Student: What are we starting from, and how does it sit?

Tutor: A nanobody facing a MIP18 family-like domain-containing protein. Every structure and binding effect here is computed by scoring predicted interfaces, and none is measured.

Student: The target sequence is: MAKVTKEQVYDAIRTVIDPEVGFNLVDLGLIYDVDIDEENNVHVKMTLSTRGCPLHQMMQQWVKEAVEKIPGVKDVTVEIVWDPPWNISMASDVVKKALGAQ

The starting nanobody is: QVQLVETGGGLVQAGGSLRLSCAASGNISSISIMGWFRQAPGKQRELVAAIARGGRTAYADSVKGRFTISRDNTKGSVYLQMNSLKPEDTAVYYCAASVFLRIGSSDDYWGRGTQVTVSS

A model of the two together, with the target as the first chain:
Amino acid sequence: MAKVTKEQVYDAIRTVIDPEVGFNLVDLGLIYDVDIDEENNVHVKMTLSTRGCPLHQMMQQWVKEAVEKIPGVKDVTVEIVWDPPWNISMASDVVKKALGAQ
Amino acid sequence: QVQLVETGGGLVQAGGSLRLSCAASGNISSISIMGWFRQAPGKQRELVAAIARGGRTAYADSVKGRFTISRDNTKGSVYLQMNSLKPEDTAVYYCAASVFLRIGSSDDYWGRGTQVTVSS
Repeated sequence: MAKVTKEQVYDAIRTVIDPEVGFNLVDLGLIYDVDIDEENNVHVKMTLSTRGCPLHQMMQQWVKEAVEKIPGVKDVTVEIVWDPPWNISMASDVVKKALGAQ
Repeated sequence: QVQLVETGGGLVQAGGSLRLSCAASGNISSISIMGWFRQAPGKQRELVAAIARGGRTAYADSVKGRFTISRDNTKGSVYLQMNSLKPEDTAVYYCAASVFLRIGSSDDYWGRGTQVTVSS
């Protein structure tokens, strides 16, 4: 298998929908970093739009599962980070337009 | 506001089964995610299973294949079927619900917990 690309990882994560907001996690701006080593181990740094509600961590598991389905991927680690705090300016234009951002 | 009440805990032998129930009342139509957490003595509370309004589930690796979460959105109830129980499943189990307020803001609600004890 060829080396897994960041594009493949982001595309897999786009299949994960935030069940409260209804947009994928990439368009929401929740994915802060993707690192892929020479052995196709993938490390994803992501945040959550709401801090302090631990049920939202279910999306961490969904991201892991989505990335694990990419052919050639080995180990997948998904880390929740809180710095910088998420805000709506991090979301794509599609999300901001849909939410009525002026 | 949402109130959550757990039932179904108790003492069971290893290899046995229990079914936990959580009844929600109040503004149940606003609940986006429901789930179960557990806390064993001296350990941090951990997610066991969760289910979103659309039915998608998540499970901790330690319970996958043994526990099944289900939800009745009409009643605002969530259930946890626990099979093949092990002594390490011994904990207080808490029902939790997330209520979406707006992007970037959700409230969480918790039950009082129910004790599950699995004897070896």

Tutor: Numbering runs sequentially along each chain, without an antibody scheme. The nanobody's CDR1 and CDR2 lie against target P19 and the helical stretch bearing L55, M58 and W62, while framework F37 and W110 cover target P54. CDR3 reaches target V21, W86 and L99, and binder S32, S98 and S106 hydrogen-bond to target E20.

Student: Take G35F+R56Y on the nanobody. G35 grazes target L55, and R56 rests on target W62.

Tutor: The pair is predicted to destabilize the complex severely, leaving no reliable pose. Phenylalanine may not fit where glycine sat, but either substitution could be responsible.

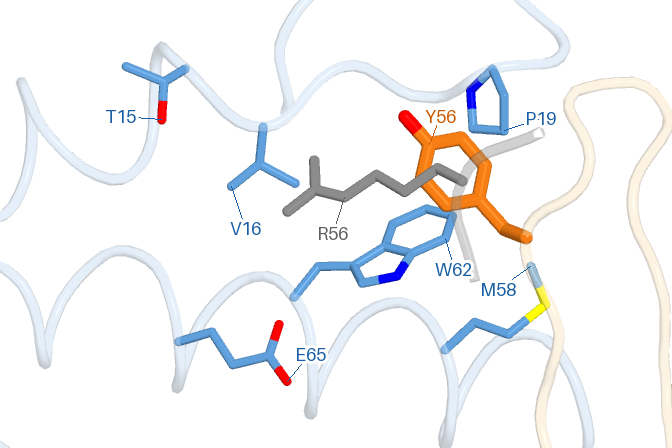
R56Y near target P19, W62 and E65, with the old side chain gray, the new one orange and target residues blue. Each close-up shows one of several predicted models, with close polar atoms joined by dashes; a bond that most other predictions lack is treated as absent in the text.

Student: What about R56S+I103L+S106G? R56 lies on target W62, I103 contacts target V21, W86 and L99, and S106 bonds to target E20.

Tutor: The calculation strongly disfavors it and cannot place the binder with confidence. Glycine has no hydroxyl to offer E20 and serine has little reach, though their effects cannot be separated.

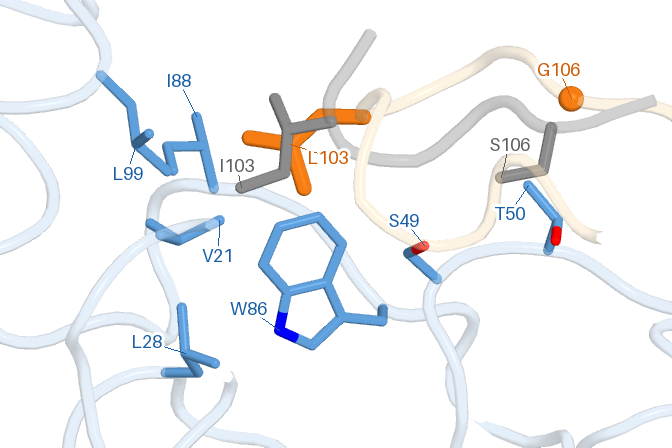
I103L and S106G with target V21, T50, W86 and L99.

Student: And I33L+G104A+S105D? I33 nestles against target P19, L55 and M58, G104 skims target S49 and T50, and the S105 backbone bonds to T50.

Tutor: This is predicted to be very damaging. With no trustworthy pose, the contacts cannot tell us why.

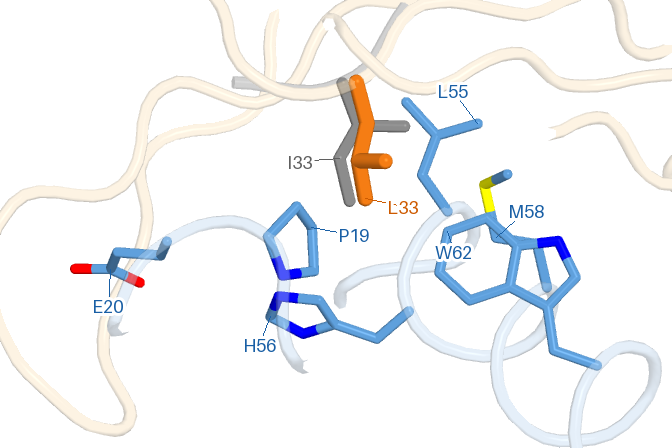
I33L among target P19, E20, L55 and M58.

Student: In I33K+A58I, I33 starts on that same patch, and binder A58 touches target M58.

Tutor: The modelled interface deteriorates sharply, and the placement becomes uncertain. Burying a lysine charge among nonpolar residues is plausibly costly, although the larger isoleucine may contribute.

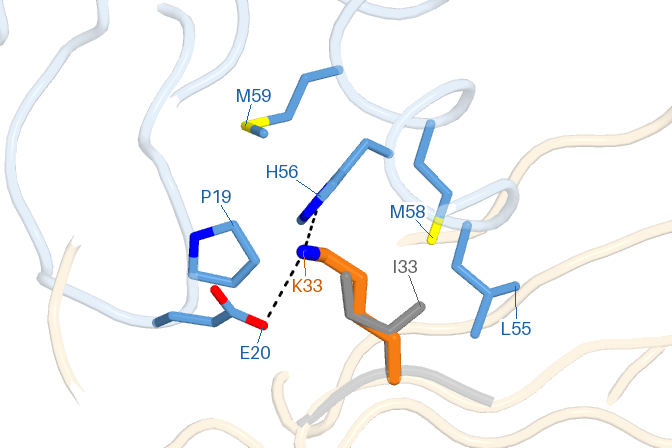
I33K beside target P19, L55 and M58.

Student: How does S98Y+I103M fare? S98 hydrogen-bonds to target E20 and H56, and I103 sits on target V21, W86 and L99.

Tutor: It is predicted to be deleterious. M103 keeps those partners and adds target S49, but Y98 trades its hydrogen bonds for contact with target P54. Binder S106 also lets go of E20, so the bulky ring may be disturbing a polar network.

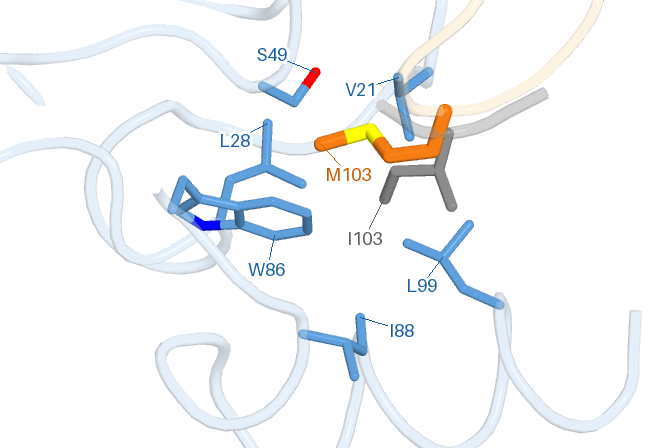
I103M with target V21, S49, W86 and L99.

Student: What happens with D108S? D108 leans on target C53.

Tutor: It is predicted to stabilize the complex. S108 stays against C53 and gains a hydrogen bond to the backbone of target G52. A small, neutral hydroxyl probably suits this loop better than a carboxylate, which is costly to strip of water. D108S enters the working design.

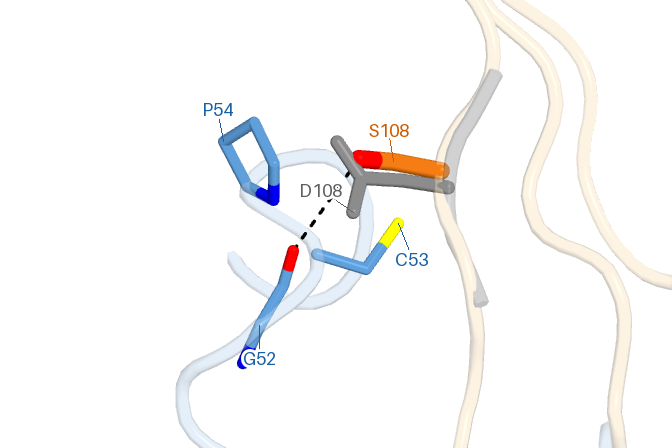
D108S beside target G52, C53 and P54.

Student: On that background, consider I33F+G35S+A52L. I33 touches target P19, L55 and M58, G35 brushes L55, and A52 meets target P19 and W62.

Tutor: The set is heavily disfavored, with no dependable pose. Every side chain grows, so crowding is a reasonable guess.

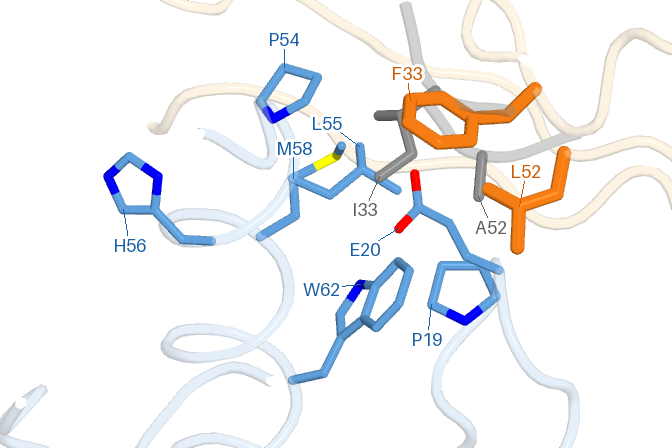
I33F and A52L near target P19, L55, M58 and W62.

Student: And I33L alone, against target P19, L55 and M58?

Tutor: That is predicted to be neutral. Leucine keeps the patch and adds target E20. Binder D61 gains links to target Q61 and K64, while binder A52 leaves target W62 and S98 loses its bond to target H56. These changes may cancel, and the working design keeps I33.

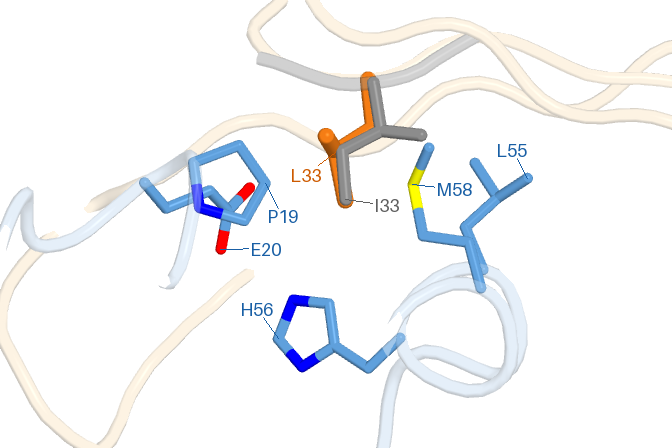
I33L with target P19, E20, L55, H56 and M58.

Student: What of S32T+A58I+G104P? S32 bonds to target E20, A58 contacts target M58 and Q61, and G104 lightly meets target S49, T50 and W86.

Tutor: Here the modelled interface deteriorates greatly. T32 and I58 keep their partners, and P104 only skims the target loop. However, binder S98 and S106 lose their bonds to target H56 and E20, and binder A96 leaves target L55, suggesting that CDR3 is unsettled.

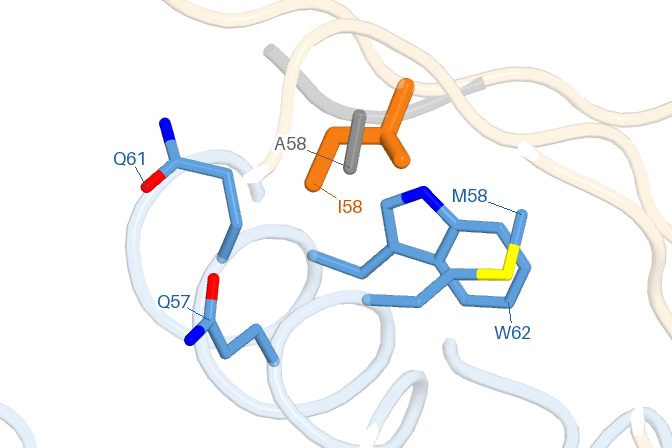
A58I against target Q57, M58, Q61 and W62.

Student: Then I33L+T57D+G104P? I33 and G104 begin as before, and the T57 backbone bonds to target W62.

Tutor: The combination is predicted to be tolerated, without a gain, so it is not carried forward. D57 preserves the backbone bond, P104 forms one with the backbone of target R51, and L33 also reaches target E20 and H56. Since proline can be accommodated, S32T or A58I looks more suspect in the previous design.

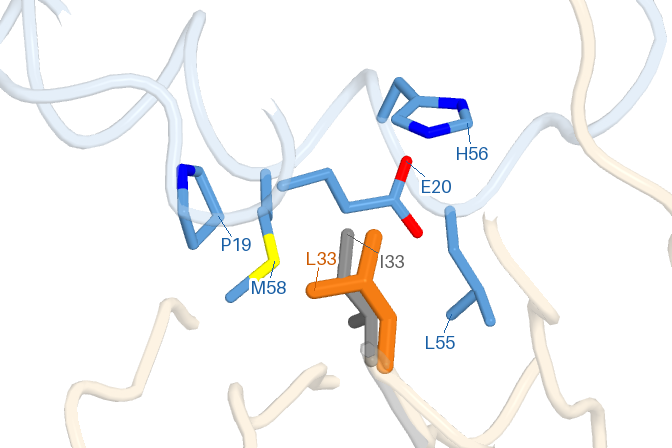
I33L surrounded by target P19, E20, L55, H56 and M58.

Student: How about R56K+S98R? R56 lies on target W62, and S98 bonds to target E20 and H56.

Tutor: It is predicted to be strongly deleterious. K56 still touches W62, and R98 even makes a salt bridge with E20 and a hydrogen bond to target T50. Yet the S106 bond to E20 and the A96 contact with target L55 disappear, just as with Y98. A large residue at 98 may displace its neighbors, though R56K could share the blame.

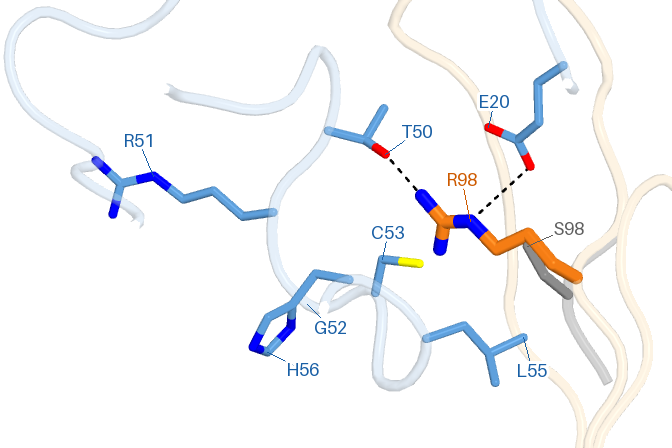
S98R near target E20, T50, C53 and H56.

Student: What does G35L do? The glycine has only glancing contact with target L55.

Tutor: It is predicted to destabilize the complex badly, and no credible pose emerges. As the sole substitution, it suggests that glycine leaves room needed for target L55 or for the nanobody's own packing.

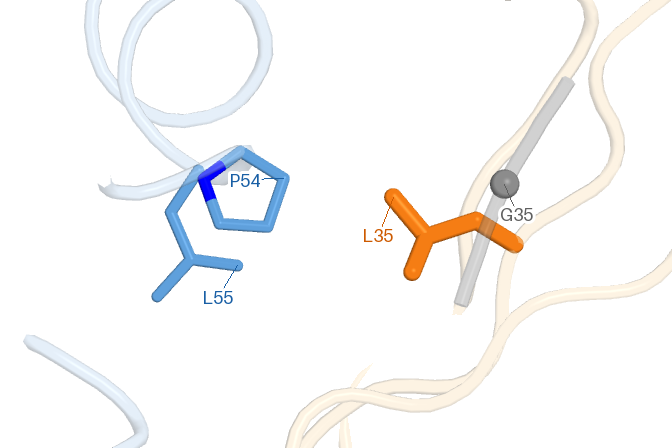
G35L next to target P54 and L55.

Student: And I103E, where isoleucine contacts target V21, W86 and L99?

Tutor: The calculation disfavors it. E103 finds no lasting partner, and binder S98 and S106 lose their bonds to target H56 and E20. A carboxylate seems poorly matched to this hydrophobic patch, which may help anchor CDR3.

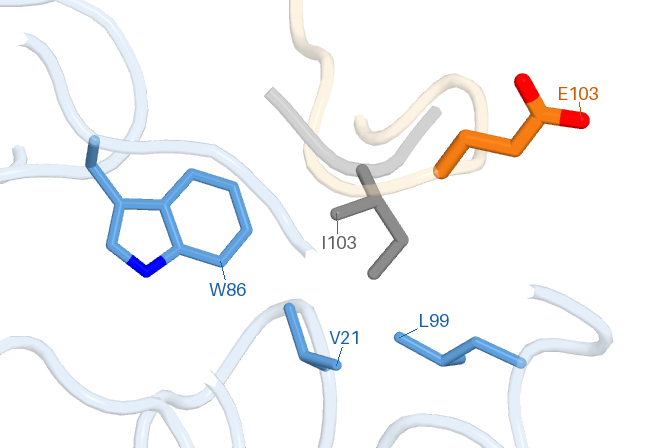
I103E with target V21, W86 and L99.

Student: What about R56F, replacing the arginine on target W62?

Tutor: By itself it is predicted to be highly damaging, and the pose is unresolved. An aromatic neighbor for tryptophan sounds attractive, but designs with tyrosine, serine or lysine here also fare poorly. Arginine's reach and guanidinium group may both matter.

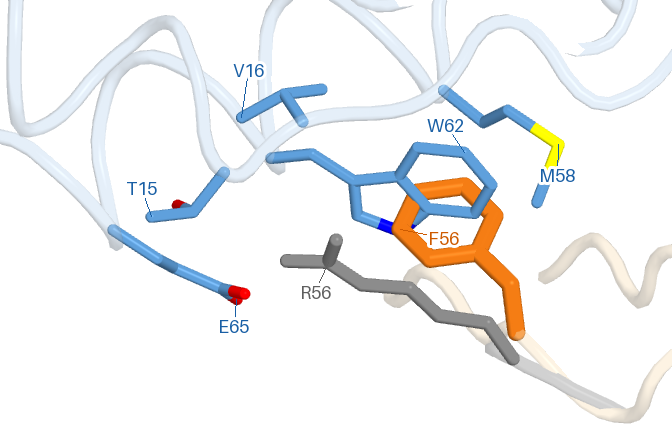
R56F overlaid on the earlier design's pose, near target M58, W62 and E65.

Student: Consider I33L+S98N+S105R. I33 sits on target P19, L55 and M58, S98 bonds to target E20 and H56, and S105 has no stable contact in the working design.

Tutor: The modelled interface improves. L33 adds E20, N98 settles against L55, and the backbones of R105 and binder G104 bond to target T50, although a few contacts go, including S108 on target C53. I33L alone is neutral, so a compact amide at 98 or a better seated loop around 105 may explain the gain. All three join the working design.

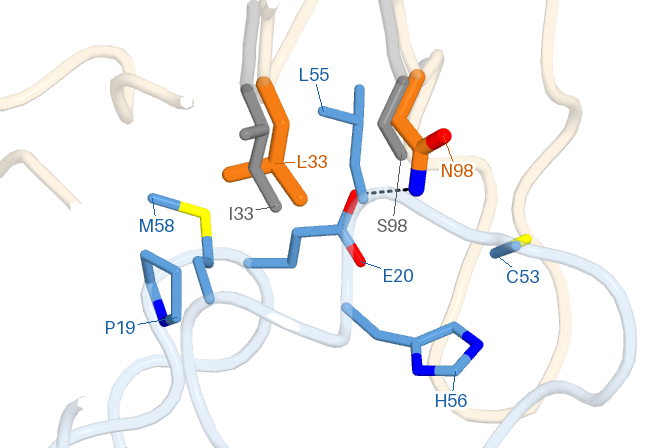
I33L and S98N among target P19, E20, C53, L55 and M58.

Student: From there, A97V+S108R? A97 grazes target L55, and S108 now only skims target G52, C53 and P54.

Tutor: A large deterioration is predicted, with no convincing placement. Both residues grow, and their light contacts may have reflected a close fit with little spare room.

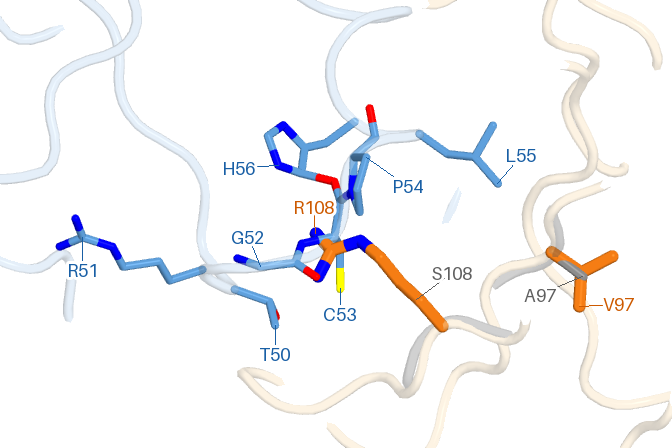
S108R and A97V overlaid on the earlier design's pose, beside target G52, C53, P54 and L55.

Student: And A52G+A97S+G104K? A52 touches target P19, A97 brushes target L55, and the G104 backbone bonds to target T50.

Tutor: These are strongly disfavored together, and the binder's position is again uncertain. Losing the methyl group against P19 or putting lysine near target R51 could hurt, but neither is isolated.

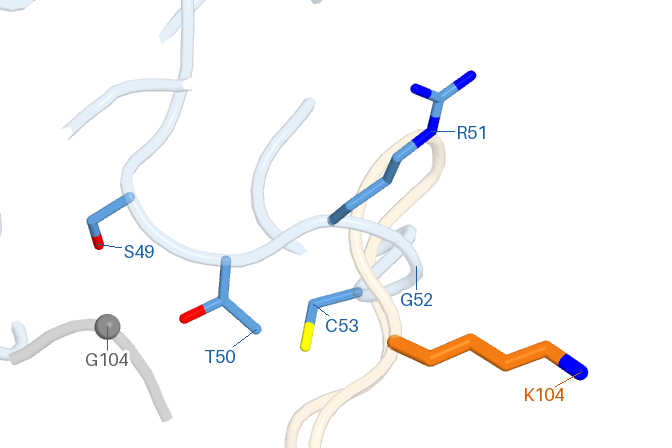
G104K overlaid on the earlier design's pose, near target S49, T50 and R51.

Student: What about I51P? I51 has only slight contact with target M58.

Tutor: It is predicted to be severely deleterious. P51 merely grazes target W62, and binder A52, T57 and A58 lose their contacts with target P19, W62 and M58, respectively. Binder R56 also ends up near the like-charged target K69. Proline lacks a backbone NH and probably distorts the strand supporting CDR2.

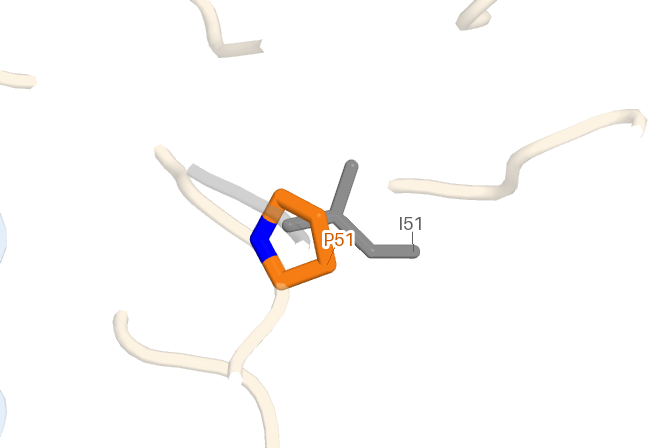
I51P, with the old binder laid onto the new pose.

Student: And G54D+F100Y? G54 has no persistent target contact, and F100 lies on target E20 and V21.

Tutor: The pair is predicted to be beneficial and enters the working design. Y100 keeps the same partners, and D54 stays off the target. The gains lie elsewhere: binder R56 bonds to the backbone of target I17 and touches target P19, and binder A58 regains target Q61. D54 might organize CDR2, but the credit cannot be divided.

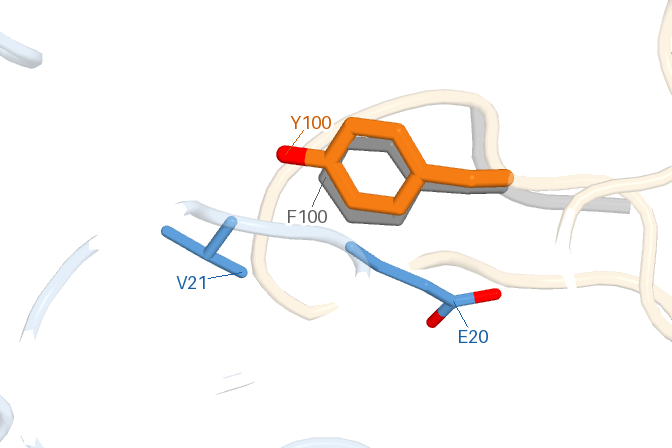
F100Y against target E20 and V21.

Student: Which design comes out best overall?

Tutor: That last one, carrying I33L+G54D+S98N+F100Y+S105R+D108S. Its modelled interface is confident and far better than the starting one.

Its sequence is: QVQLVETGGGLVQAGGSLRLSCAASGNISSISLMGWFRQAPGKQRELVAAIARDGRTAYADSVKGRFTISRDNTKGSVYLQMNSLKPEDTAVYYCAANVYLRIGRSDSYWGRGTQVTVSS

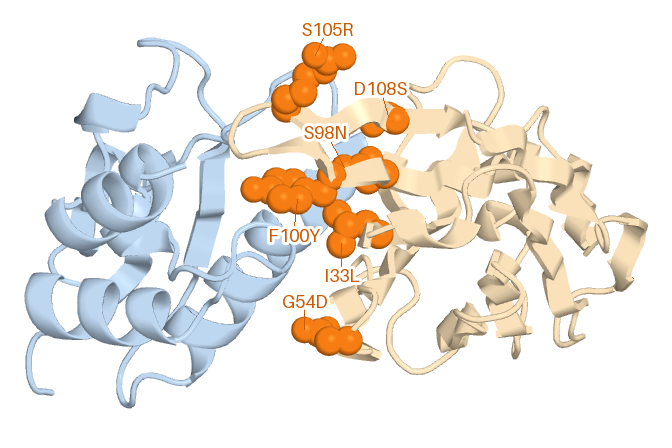
The final complex, with the target pale blue, the binder pale orange and side chains that differ from the start as orange spheres.

Student: So what does this target want from a binder?

Tutor: The predictions favor nonpolar cover for target P19, P54, L55 and M58, supplied by leucine or isoleucine at binder 33, F37, W110 and alanines at 50, 52, 58 and 96. They favor a hydrophobic residue at 103 for target V21, W86 and L99, an aromatic at 100 over target E20 and V21, and arginine at 56 on target W62.

Compact polar residues suit the remaining sites: serines at 32 and 106 for target E20, serine or asparagine at 98 near target H56, and serine at 108 for target G52. Backbone bonds from binder 57 to target W62, and from 104 and 105 to target T50, help complete the modelled fit.

The calculation argues against filling the space at G35, an acid at 103, proline at 51 and replacing R56. Less certainly, since the evidence comes from combined substitutions, it disfavors bulk at 58, 98 and 108, and lysine or phenylalanine at 33.